Target, a DUF4352 domain-containing protein from Bacillales: MKSKLLRSVIGGTLLLTLTACGDAEVQKVNGEKQEESAPKEETTQPEFYKLGETISVDGMEVTVHSASWGTPVAGVEPQGGKVLRLEVTATNNSSDNGFIDSTEFDVATPDGTMAEEYFGNDDANMFGGEIKKSKQIKGVLEFDVTEADFYEVYYEPSFTLKENAEVKWKVEKSEVK

Starting antibody Fv: VH: QVQLQESGPGLVKPSETLSLTCTVSGTSLSFALWHWVRQAPGKGLEWLGVIDSDGNTKYNTPFTSRLTISVDTSKNQFSLKLSSVTAADTAVYYCAREELHVIDHWGQGTLVTVSS VL: EIVLTQSPDFQSVTPKEKVTITCRASQSIGKSLHWYQQKPDQSPKLLIKHASTLESGIPSRFSGSGSGTDFTLTINSLEAEDAATYYCQQNYDGPYTFGQGTKLEIK

Folding the sequences together gives this model.
Amino acid sequence: MKSKLLRSVIGGTLLLTLTACGDAEVQKVNGEKQEESAPKEETTQPEFYKLGETISVDGMEVTVHSASWGTPVAGVEPQGGKVLRLEVTATNNSSDNGFIDSTEFDVATPDGTMAEEYFGNDDANMFGGEIKKSKQIKGVLEFDVTEADFYEVYYEPSFTLKENAEVKWKVEKSEVK
Amino acid sequence: QVQLQESGPGLVKPSETLSLTCTVSGTSLSFALWHWVRQAPGKGLEWLGVIDSDGNTKYNTPFTSRLTISVDTSKNQFSLKLSSVTAADTAVYYCAREELHVIDHWGQGTLVTVSS
Amino acid sequence: EIVLTQSPDFQSVTPKEKVTITCRASQSIGKSLHWYQQKPDQSPKLLIKHASTLESGIPSRFSGSGSGTDFTLTINSLEAEDAATYYCQQNYDGPYTFGQGTKLEIK
Repeated sequence: MKSKLLRSVIGGTLLLTLTACGDAEVQKVNGEKQEESAPKEETTQPEFYKLGETISVDGMEVTVHSASWGTPVAGVEPQGGKVLRLEVTATNNSSDNGFIDSTEFDVATPDGTMAEEYFGNDDANMFGGEIKKSKQIKGVLEFDVTEADFYEVYYEPSFTLKENAEVKWKVEKSEVK
Repeated sequence: QVQLQESGPGLVKPSETLSLTCTVSGTSLSFALWHWVRQAPGKGLEWLGVIDSDGNTKYNTPFTSRLTISVDTSKNQFSLKLSSVTAADTAVYYCAREELHVIDHWGQGTLVTVSS
Repeated sequence: EIVLTQSPDFQSVTPKEKVTITCRASQSIGKSLHWYQQKPDQSPKLLIKHASTLESGIPSRFSGSGSGTDFTLTINSLEAEDAATYYCQQNYDGPYTFGQGTKLEIK
């Protein structure tokens, strides 16, 4: 079976179908190197990803590596009694410069309450900036939380009108060191 | 320093198309959302719509049939077209930038009058 | 669509007084509520983002509070240059909406 590539037919139709859906491309990449033009498509995402799993959102790869109890700063006591400290990496595997910021992350407790950021520690919640292609930023987020059986960690890019760009990790209390 | 500047005709005849351009300097169109907002004389602010740098749009419901927002990344501009205008479309038109889920920069605004 | 209702529509105030402006949303919007100041013949200017975060360069006499449906902008010790119209704005859900505005004048 022989076939010749028709220049005008091949590129436009297939690409338009993928981009015409209006959805962000979200996939778990977990240590696999992403092919430039062929990201894995996942039509059914898990409700929550686990700590250490790397998730690509339109080529921005985000990992919530670990969770720990942060140390409250004297005079800046968390209203919920605890500081949840998260270590995060963002790697830009898109074709252009990327952007990420600590304010694109949120934490919720099991009752659906959104946590406030904890600003007592000067090195926390300063995570962000423009990320050149193939480069990364590492940082720490801290949240004012009540002690709970688990925490939901949300990431959503702020620069897209595409739907379904939100990604969630679940952090069990037993994983907070 | 981020600056946004509206430009276009200040007078448009009824039933014609209002056309405006916002020129952005000091930043690229990437990593932000780009809005059009208007304000009729003596009235409040009315959101028209938004575009991202890939050209995806969302429009306020009353305008979905008349409004087109477009982007030209090579010129660092985005544009508004509002068709079939009436005197009710007379307003100051603002372009604005949304960064990190908040509109943080506005153009100076341009008055467009719809009159015979 | 989410309706934002401000109160009062208009207030005449004396310098150095505390001023409170409220914004009520027709449904819960979390903290997706922002405050803008607009002086006559000027563009709106961001004051408070995400209900309570002061924008860089804004005087500390401005503060915001609230979540859900009830939000407040407070000006502690009003200054003459604070005479303006103030708008709340939500971006919890499309379409984005503004309150009708609160005009402050100086006595």

The site combines a target strand around Phe99 with a loop running from Glu156 to Lys162, and the heavy chain makes most of the starting contacts. Numbering is sequential along each chain, and binder residues are marked heavy-chain or light-chain. All structures and outcomes here are computed, not measured.

## Heavy-chain V50W/D52N

Heavy-chain Val50 and Asp52 both rest against target Leu161, and the aspartate hydrogen-bonds to its backbone. Suppose V50W/D52N were present: would this be a poorer binder?

Yes, a far poorer one is predicted, so the start remains the working design. No reliable pose emerges. Tryptophan may crowd the target leucine, or asparagine may weaken the hydrogen bond.

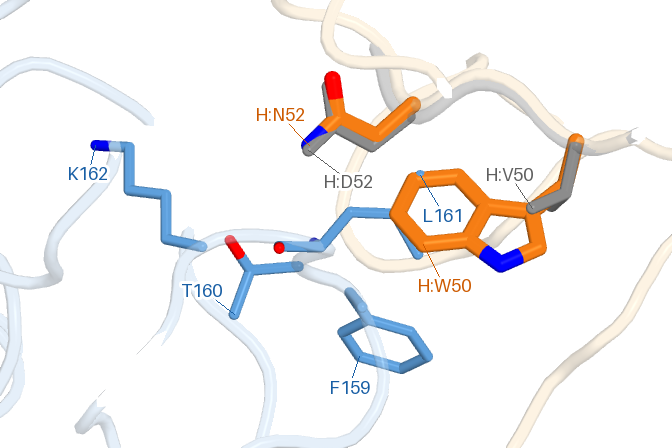
Heavy-chain V50W/D52N overlaid on the earlier pose near target Leu161, with old side chains gray, new ones orange and target residues blue. In every panel, a dashed line is a polar contact in that particular model; the text follows the consensus of the predictions, so the two can differ.

## Heavy-chain L33E/D52V

Heavy-chain Leu33 lies along target Phe159, Thr160 and Leu161, beside the backbone bond from heavy-chain Asp52. Can you order L33E/D52V without worrying about losing binding?

No, predicted binding drops sharply. The variant cannot be placed confidently. Glutamate plausibly puts a charge against greasy side chains, while valine's side chain cannot hydrogen-bond.

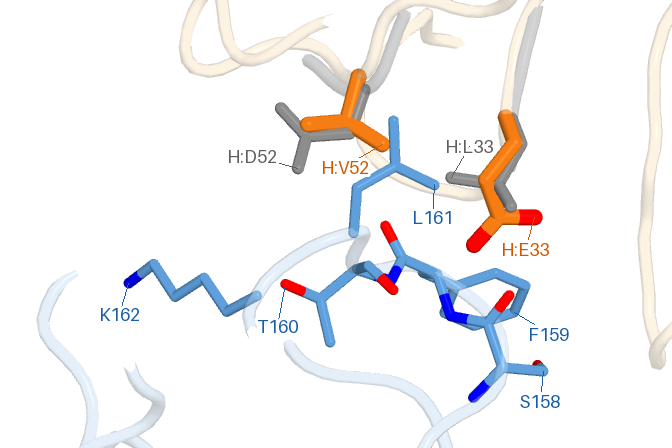
Heavy-chain L33E/D52V overlaid on the earlier pose, beside target Ser158 through Lys162.

## Heavy-chain F31I/A32M/T57Y

Heavy-chain Phe31 contacts target Asn97, Gly98, Phe99, Glu130 and Phe159, while heavy-chain Ala32 and Thr57 graze target Phe159 and Leu161, respectively. Would binding be better or worse after F31I/A32M/T57Y?

Neither: it is predicted to be similar, and the working design stays. In a different pose, isoleucine meets target Asp96, tyrosine meets target Ala20, and methionine finds no steady partner. The new contacts may offset the lost ring.

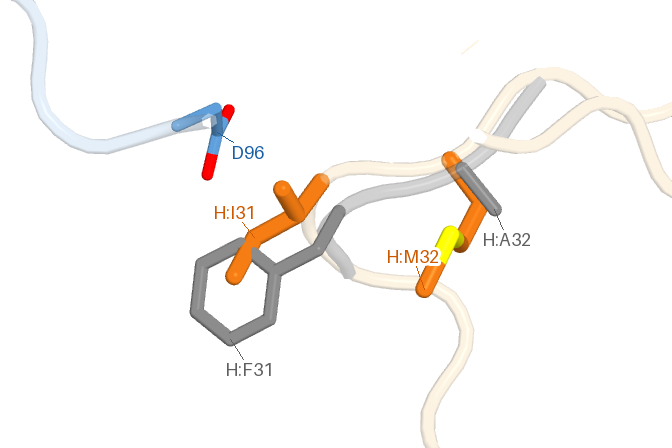
Heavy-chain F31I/A32M near target Asp96, with the old binder overlaid on the new pose.

## Heavy-chain N56L/H101Q

Heavy-chain Asn56 skims target Leu161 and Lys162, and heavy-chain His101 sits against target Ser158. What would you expect N56L/H101Q to do to binding, if anything?

It is predicted to strengthen it greatly, and this becomes the working design. The pose shifts, and leucine settles against target Leu161 and Lys162 while glutamine only brushes target Thr103 and Ser158. Better nonpolar packing is the likely reason, though neither swap is tested alone.

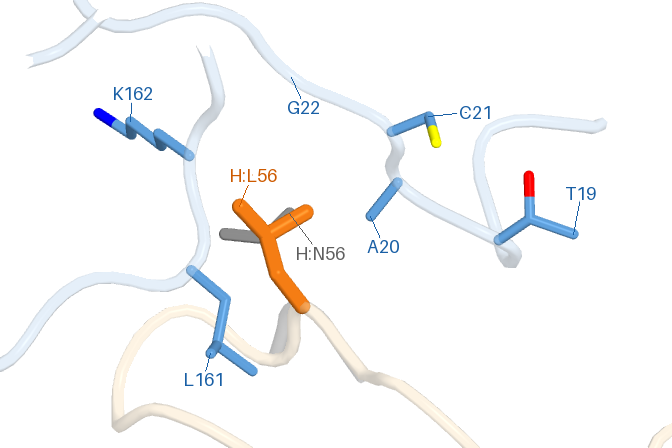
Heavy-chain N56L with target Leu161, Lys162 and Thr19 through Gly22.

## Heavy-chain F31P/L56Y

Heavy-chain Phe31 spans target Asn97 through Phe99, Glu130 and Phe159, and heavy-chain Leu56 covers target Leu161 and Lys162. True or false: F31P/L56Y would cost some binding.

True, and the predicted loss is large. In a shifted pose, proline keeps only target Phe99 and Phe159, while tyrosine retains leucine's partners and adds target Gly22. Proline may distort its loop, or tyrosine's bulk may displace the binder.

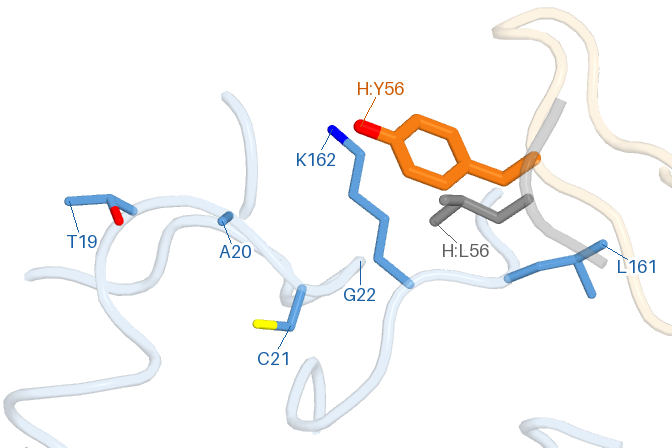
Heavy-chain L56Y with target Gly22, Leu161 and Lys162.

## Heavy-chain V50L/D54E

Heavy-chain Val50 touches target Leu161, and heavy-chain Asp54 just reaches target Lys162. Should V50L/D54E be considered a downgrade from the working design?

Yes, a severe predicted downgrade, with no dependable pose. Both swaps preserve chemistry but lengthen the side chain, which suggests little spare room beside this target loop.

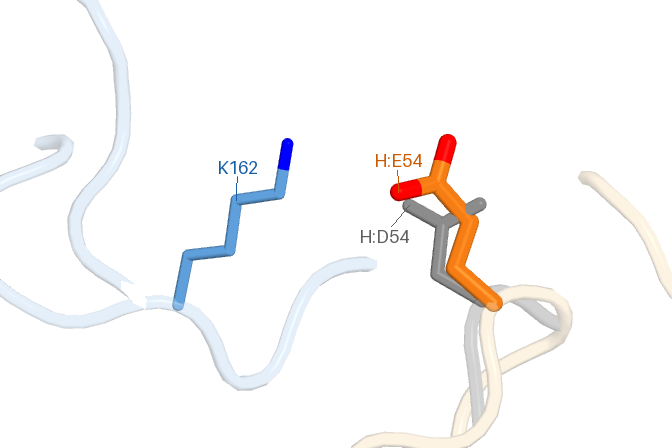
Heavy-chain D54E overlaid on the earlier pose near target Lys162.

## Heavy-chain Q101W, light-chain S32R

Heavy-chain Gln101 brushes target Thr103 and Ser158, while light-chain Ser32 has no steady contact. Suppose Q101W/S32R were present: would the binder be poorer?

No, it is predicted to be better, and both swaps are kept. Tryptophan hydrogen-bonds to the backbone of target Thr103 and lies against that residue, Glu104, Glu156, Pro157 and Ser158. Arginine only grazes target Leu5 and Asp106. The broad ring plausibly fills underused space, although the two effects are not separated.

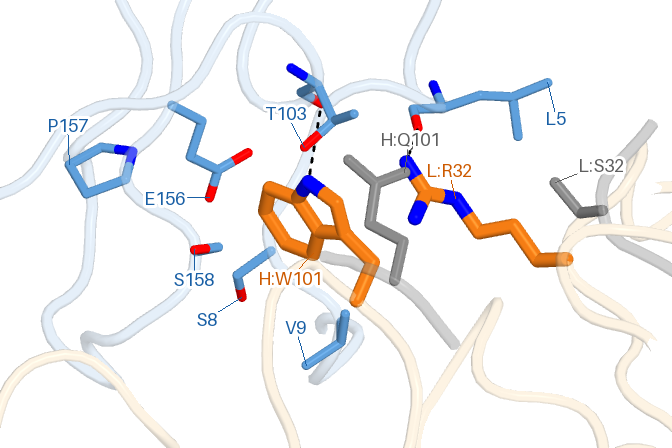
Heavy-chain Q101W and light-chain S32R with target Leu5, Thr103 and Glu156 through Ser158.

## Heavy-chain A32M/E99L, light-chain G94F

Heavy-chain Ala32 skims target Phe159, while heavy-chain Glu99 and light-chain Gly94 lack steady partners. Can you order A32M/E99L/G94F without fear of losing binding?

Yes, binding is expected to improve, and all three join the working design. Methionine and leucine meet target Phe99, and the new phenylalanine meets target Leu161, so burying these hydrophobic residues probably helps.

The pose also shifts. Heavy-chain Ser28 and Ser30 reach target Asp96, heavy-chain Phe31 leaves target Phe99 and Glu130, and heavy-chain Lys58 loses a salt bridge to target Glu163.

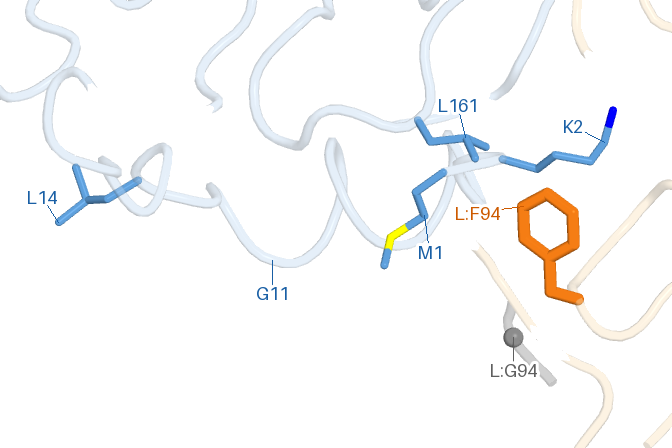
Light-chain G94F with target Met1, Lys2, Gly11, Leu14 and Leu161.

## Heavy-chain L100G, light-chain N91D

Heavy-chain Leu100 nestles among target Phe99, Ile100, Asp101 and Glu104, while light-chain Asn91 makes no lasting contact. Would binding be better or worse after L100G/N91D?

Worse, the prediction says. Glycine's backbone hydrogen-bonds to target Thr103 and Ser158, and aspartate brushes target Lys2. Salt bridges form elsewhere to target Lys2 and Glu116, but they apparently cannot repay the lost packing and the missing hydrogen bond from heavy-chain Trp101.

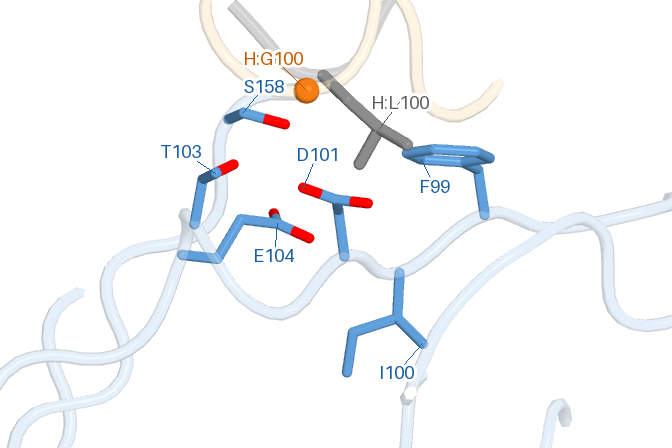
Heavy-chain L100G with target Phe99 through Asp101, Thr103, Glu104 and Ser158.

## Heavy-chain F31I/L100H, light-chain Y92E

Heavy-chain Phe31 now contacts target Met60, Ser94, Asn97, Gly98 and Phe159. Heavy-chain Leu100 covers target Phe99 through Asp101 and Glu104, and light-chain Tyr92 has no steady partner. What would you expect F31I/L100H/Y92E to do to binding?

A marked weakening is predicted. The pose shifts, isoleucine meets target Gly98, Phe99 and Glu130, histidine keeps only target Phe99 and Asp101, and glutamate stays unengaged. The serine contacts with target Asp96 disappear. A poorer fit along the strand is a plausible cause.

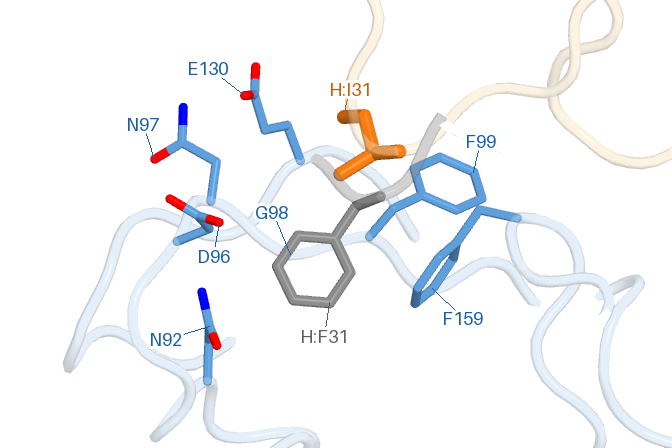
Heavy-chain F31I with target Asp96 through Phe99, Glu130 and Phe159.

## Heavy-chain F31L/L100N

Heavy-chain Phe31 and Leu100 hold those same patches, around target Gly98 and Ile100. True or false: F31L/L100N would cost some binding.

True, much of the predicted binding is lost. The new leucine retains only target Gly98 and Phe159. Asparagine touches target Asp101 and makes a backbone hydrogen bond to target Ser158, while heavy-chain Trp101 loses target Thr103. Reduced packing seems to outweigh the polar gains.

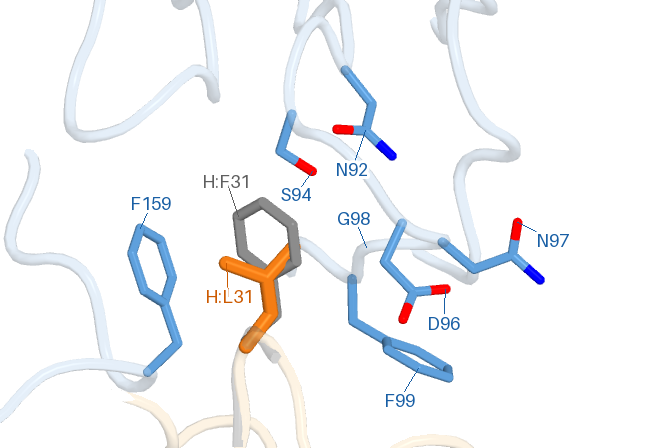
Heavy-chain F31L with target Ser94, Asp96 through Phe99 and Phe159.

## Light-chain Y92F/Y96M

Neither light-chain Tyr92 nor light-chain Tyr96 steadily touches the target. Should Y92F/Y96M count as a downgrade?

No, it is a predicted lateral move and is not kept. Phenylalanine picks up target Leu6, while methionine finds no partner. Both positions appear peripheral.

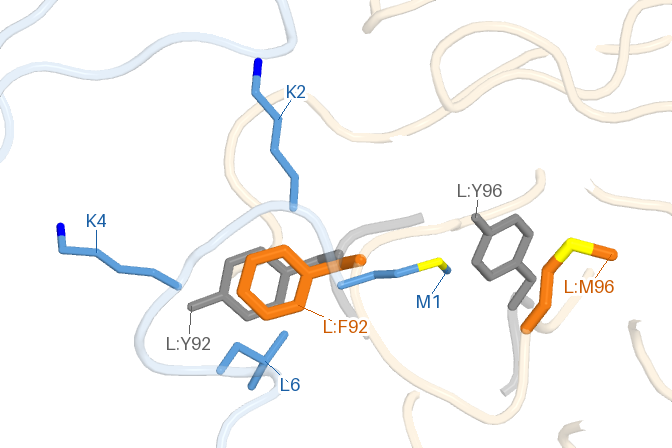
Light-chain Y92F/Y96M with target Met1, Lys2, Lys4 and Leu6.

## Heavy-chain L33F/L99W/W101L

Heavy-chain Leu33 lines target Phe159 through Leu161, and heavy-chain Leu99 touches target Phe99. Heavy-chain Trp101 bridges target Thr103 and Glu104 to the stretch from Glu156 to Ser158. Suppose L33F/L99W/W101L were present: would the binder be poorer?

Yes, far poorer by prediction. In a shifted pose, phenylalanine adds target Ser158 and the new tryptophan keeps target Phe99, but heavy-chain Leu101 holds only target Ser158. The serine contacts with target Asp96 also go. Losing the bridging ring may hurt, as may the bulk added elsewhere.

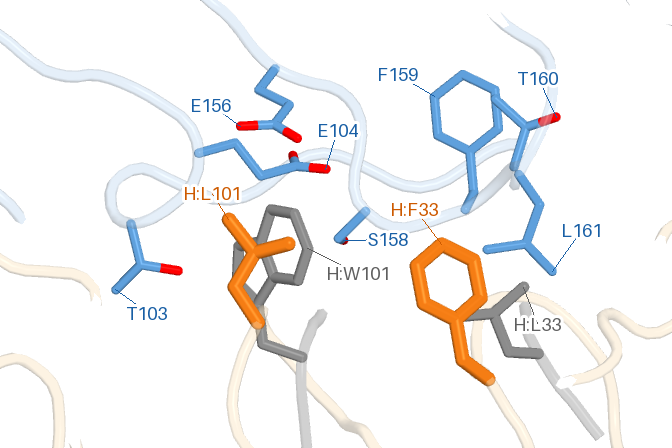
Heavy-chain L33F/W101L with target Thr103, Glu104, Glu156 and Ser158 through Leu161.

## Heavy-chain W101F, light-chain Y96L

Besides its packing, heavy-chain Trp101 hydrogen-bonds to the backbone of target Thr103. Light-chain Tyr96 has no lasting contact. Can you order W101F/Y96L without worrying about binding?

Yes, binding is expected to hold steady, though the working design stays. Phenylalanine keeps target Thr103, Glu104, Glu156 and Ser158, and leucine remains unengaged. Aromatic packing therefore seems to matter more here than the hydrogen bond.

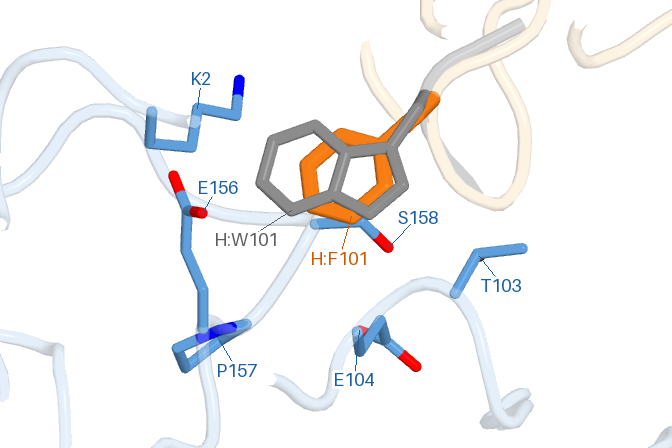
Heavy-chain W101F with target Thr103, Glu104 and Glu156 through Ser158.

## Heavy-chain L100I, light-chain Y92W

Heavy-chain Leu100 contacts target Phe99 through Asp101 and Glu104, while light-chain Tyr92 lacks a partner. Would binding be better or worse after L100I/Y92W?

Neither: predicted binding is similar, and the swaps are not kept. Isoleucine preserves the contacts with target Phe99 through Asp101, and tryptophan makes no steady contact. A branched hydrophobic side chain of the same size apparently suffices against this strand.

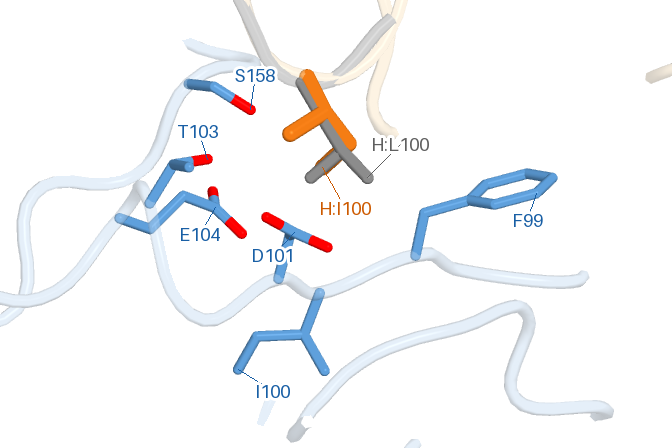
Heavy-chain L100I with target Phe99 through Asp101, Thr103, Glu104 and Ser158.

## What this target wants

The best design carries heavy-chain A32M/N56L/E99L/H101W and light-chain S32R/G94F. Its interface is confidently modelled, and it is predicted to bind far better than the start.

Final sequence: VH: QVQLQESGPGLVKPSETLSLTCTVSGTSLSFMLWHWVRQAPGKGLEWLGVIDSDGLTKYNTPFTSRLTISVDTSKNQFSLKLSSVTAADTAVYYCARELLWVIDHWGQGTLVTVSS VL: EIVLTQSPDFQSVTPKEKVTITCRASQSIGKRLHWYQQKPDQSPKLLIKHASTLESGIPSRFSGSGSGTDFTLTINSLEAEDAATYYCQQNYDFPYTFGQGTKLEIK

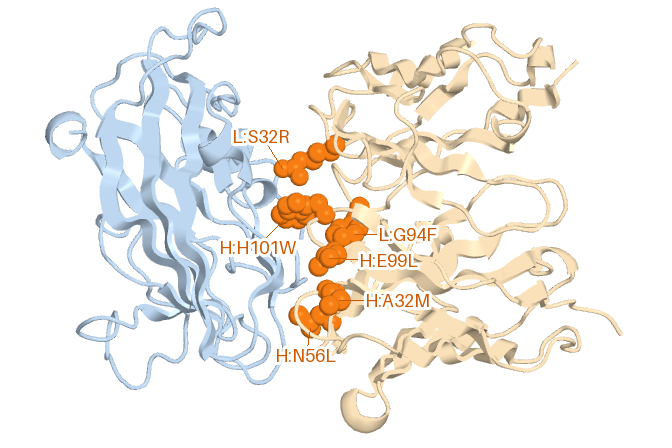
The final complex, with the target pale blue, the binder pale orange and side chains that differ from the start as orange spheres.

The predictions favor hydrophobic cover for target Leu161, supplied by heavy-chain Leu33, Val50 and Leu56 and light-chain Phe94. They favor the same for target Phe99, through heavy-chain Met32, Leu99 and a leucine or isoleucine at position 100. Heavy-chain position 101 does best with tryptophan or phenylalanine, and heavy-chain Phe31 appears worth keeping in the final pose. Polar contacts complete the interface, with heavy-chain Ser30, Asp52 and Asp54 engaging target Asp96, the Leu161 backbone and Lys162, respectively.

The predictions disfavor variants that enlarge heavy-chain Val50, replace heavy-chain Leu33 or Asp52, put glycine or a polar residue at heavy-chain position 100, or trade the ring at heavy-chain position 101 for leucine. Every variant combines swaps, so these preferences for single positions remain inferences.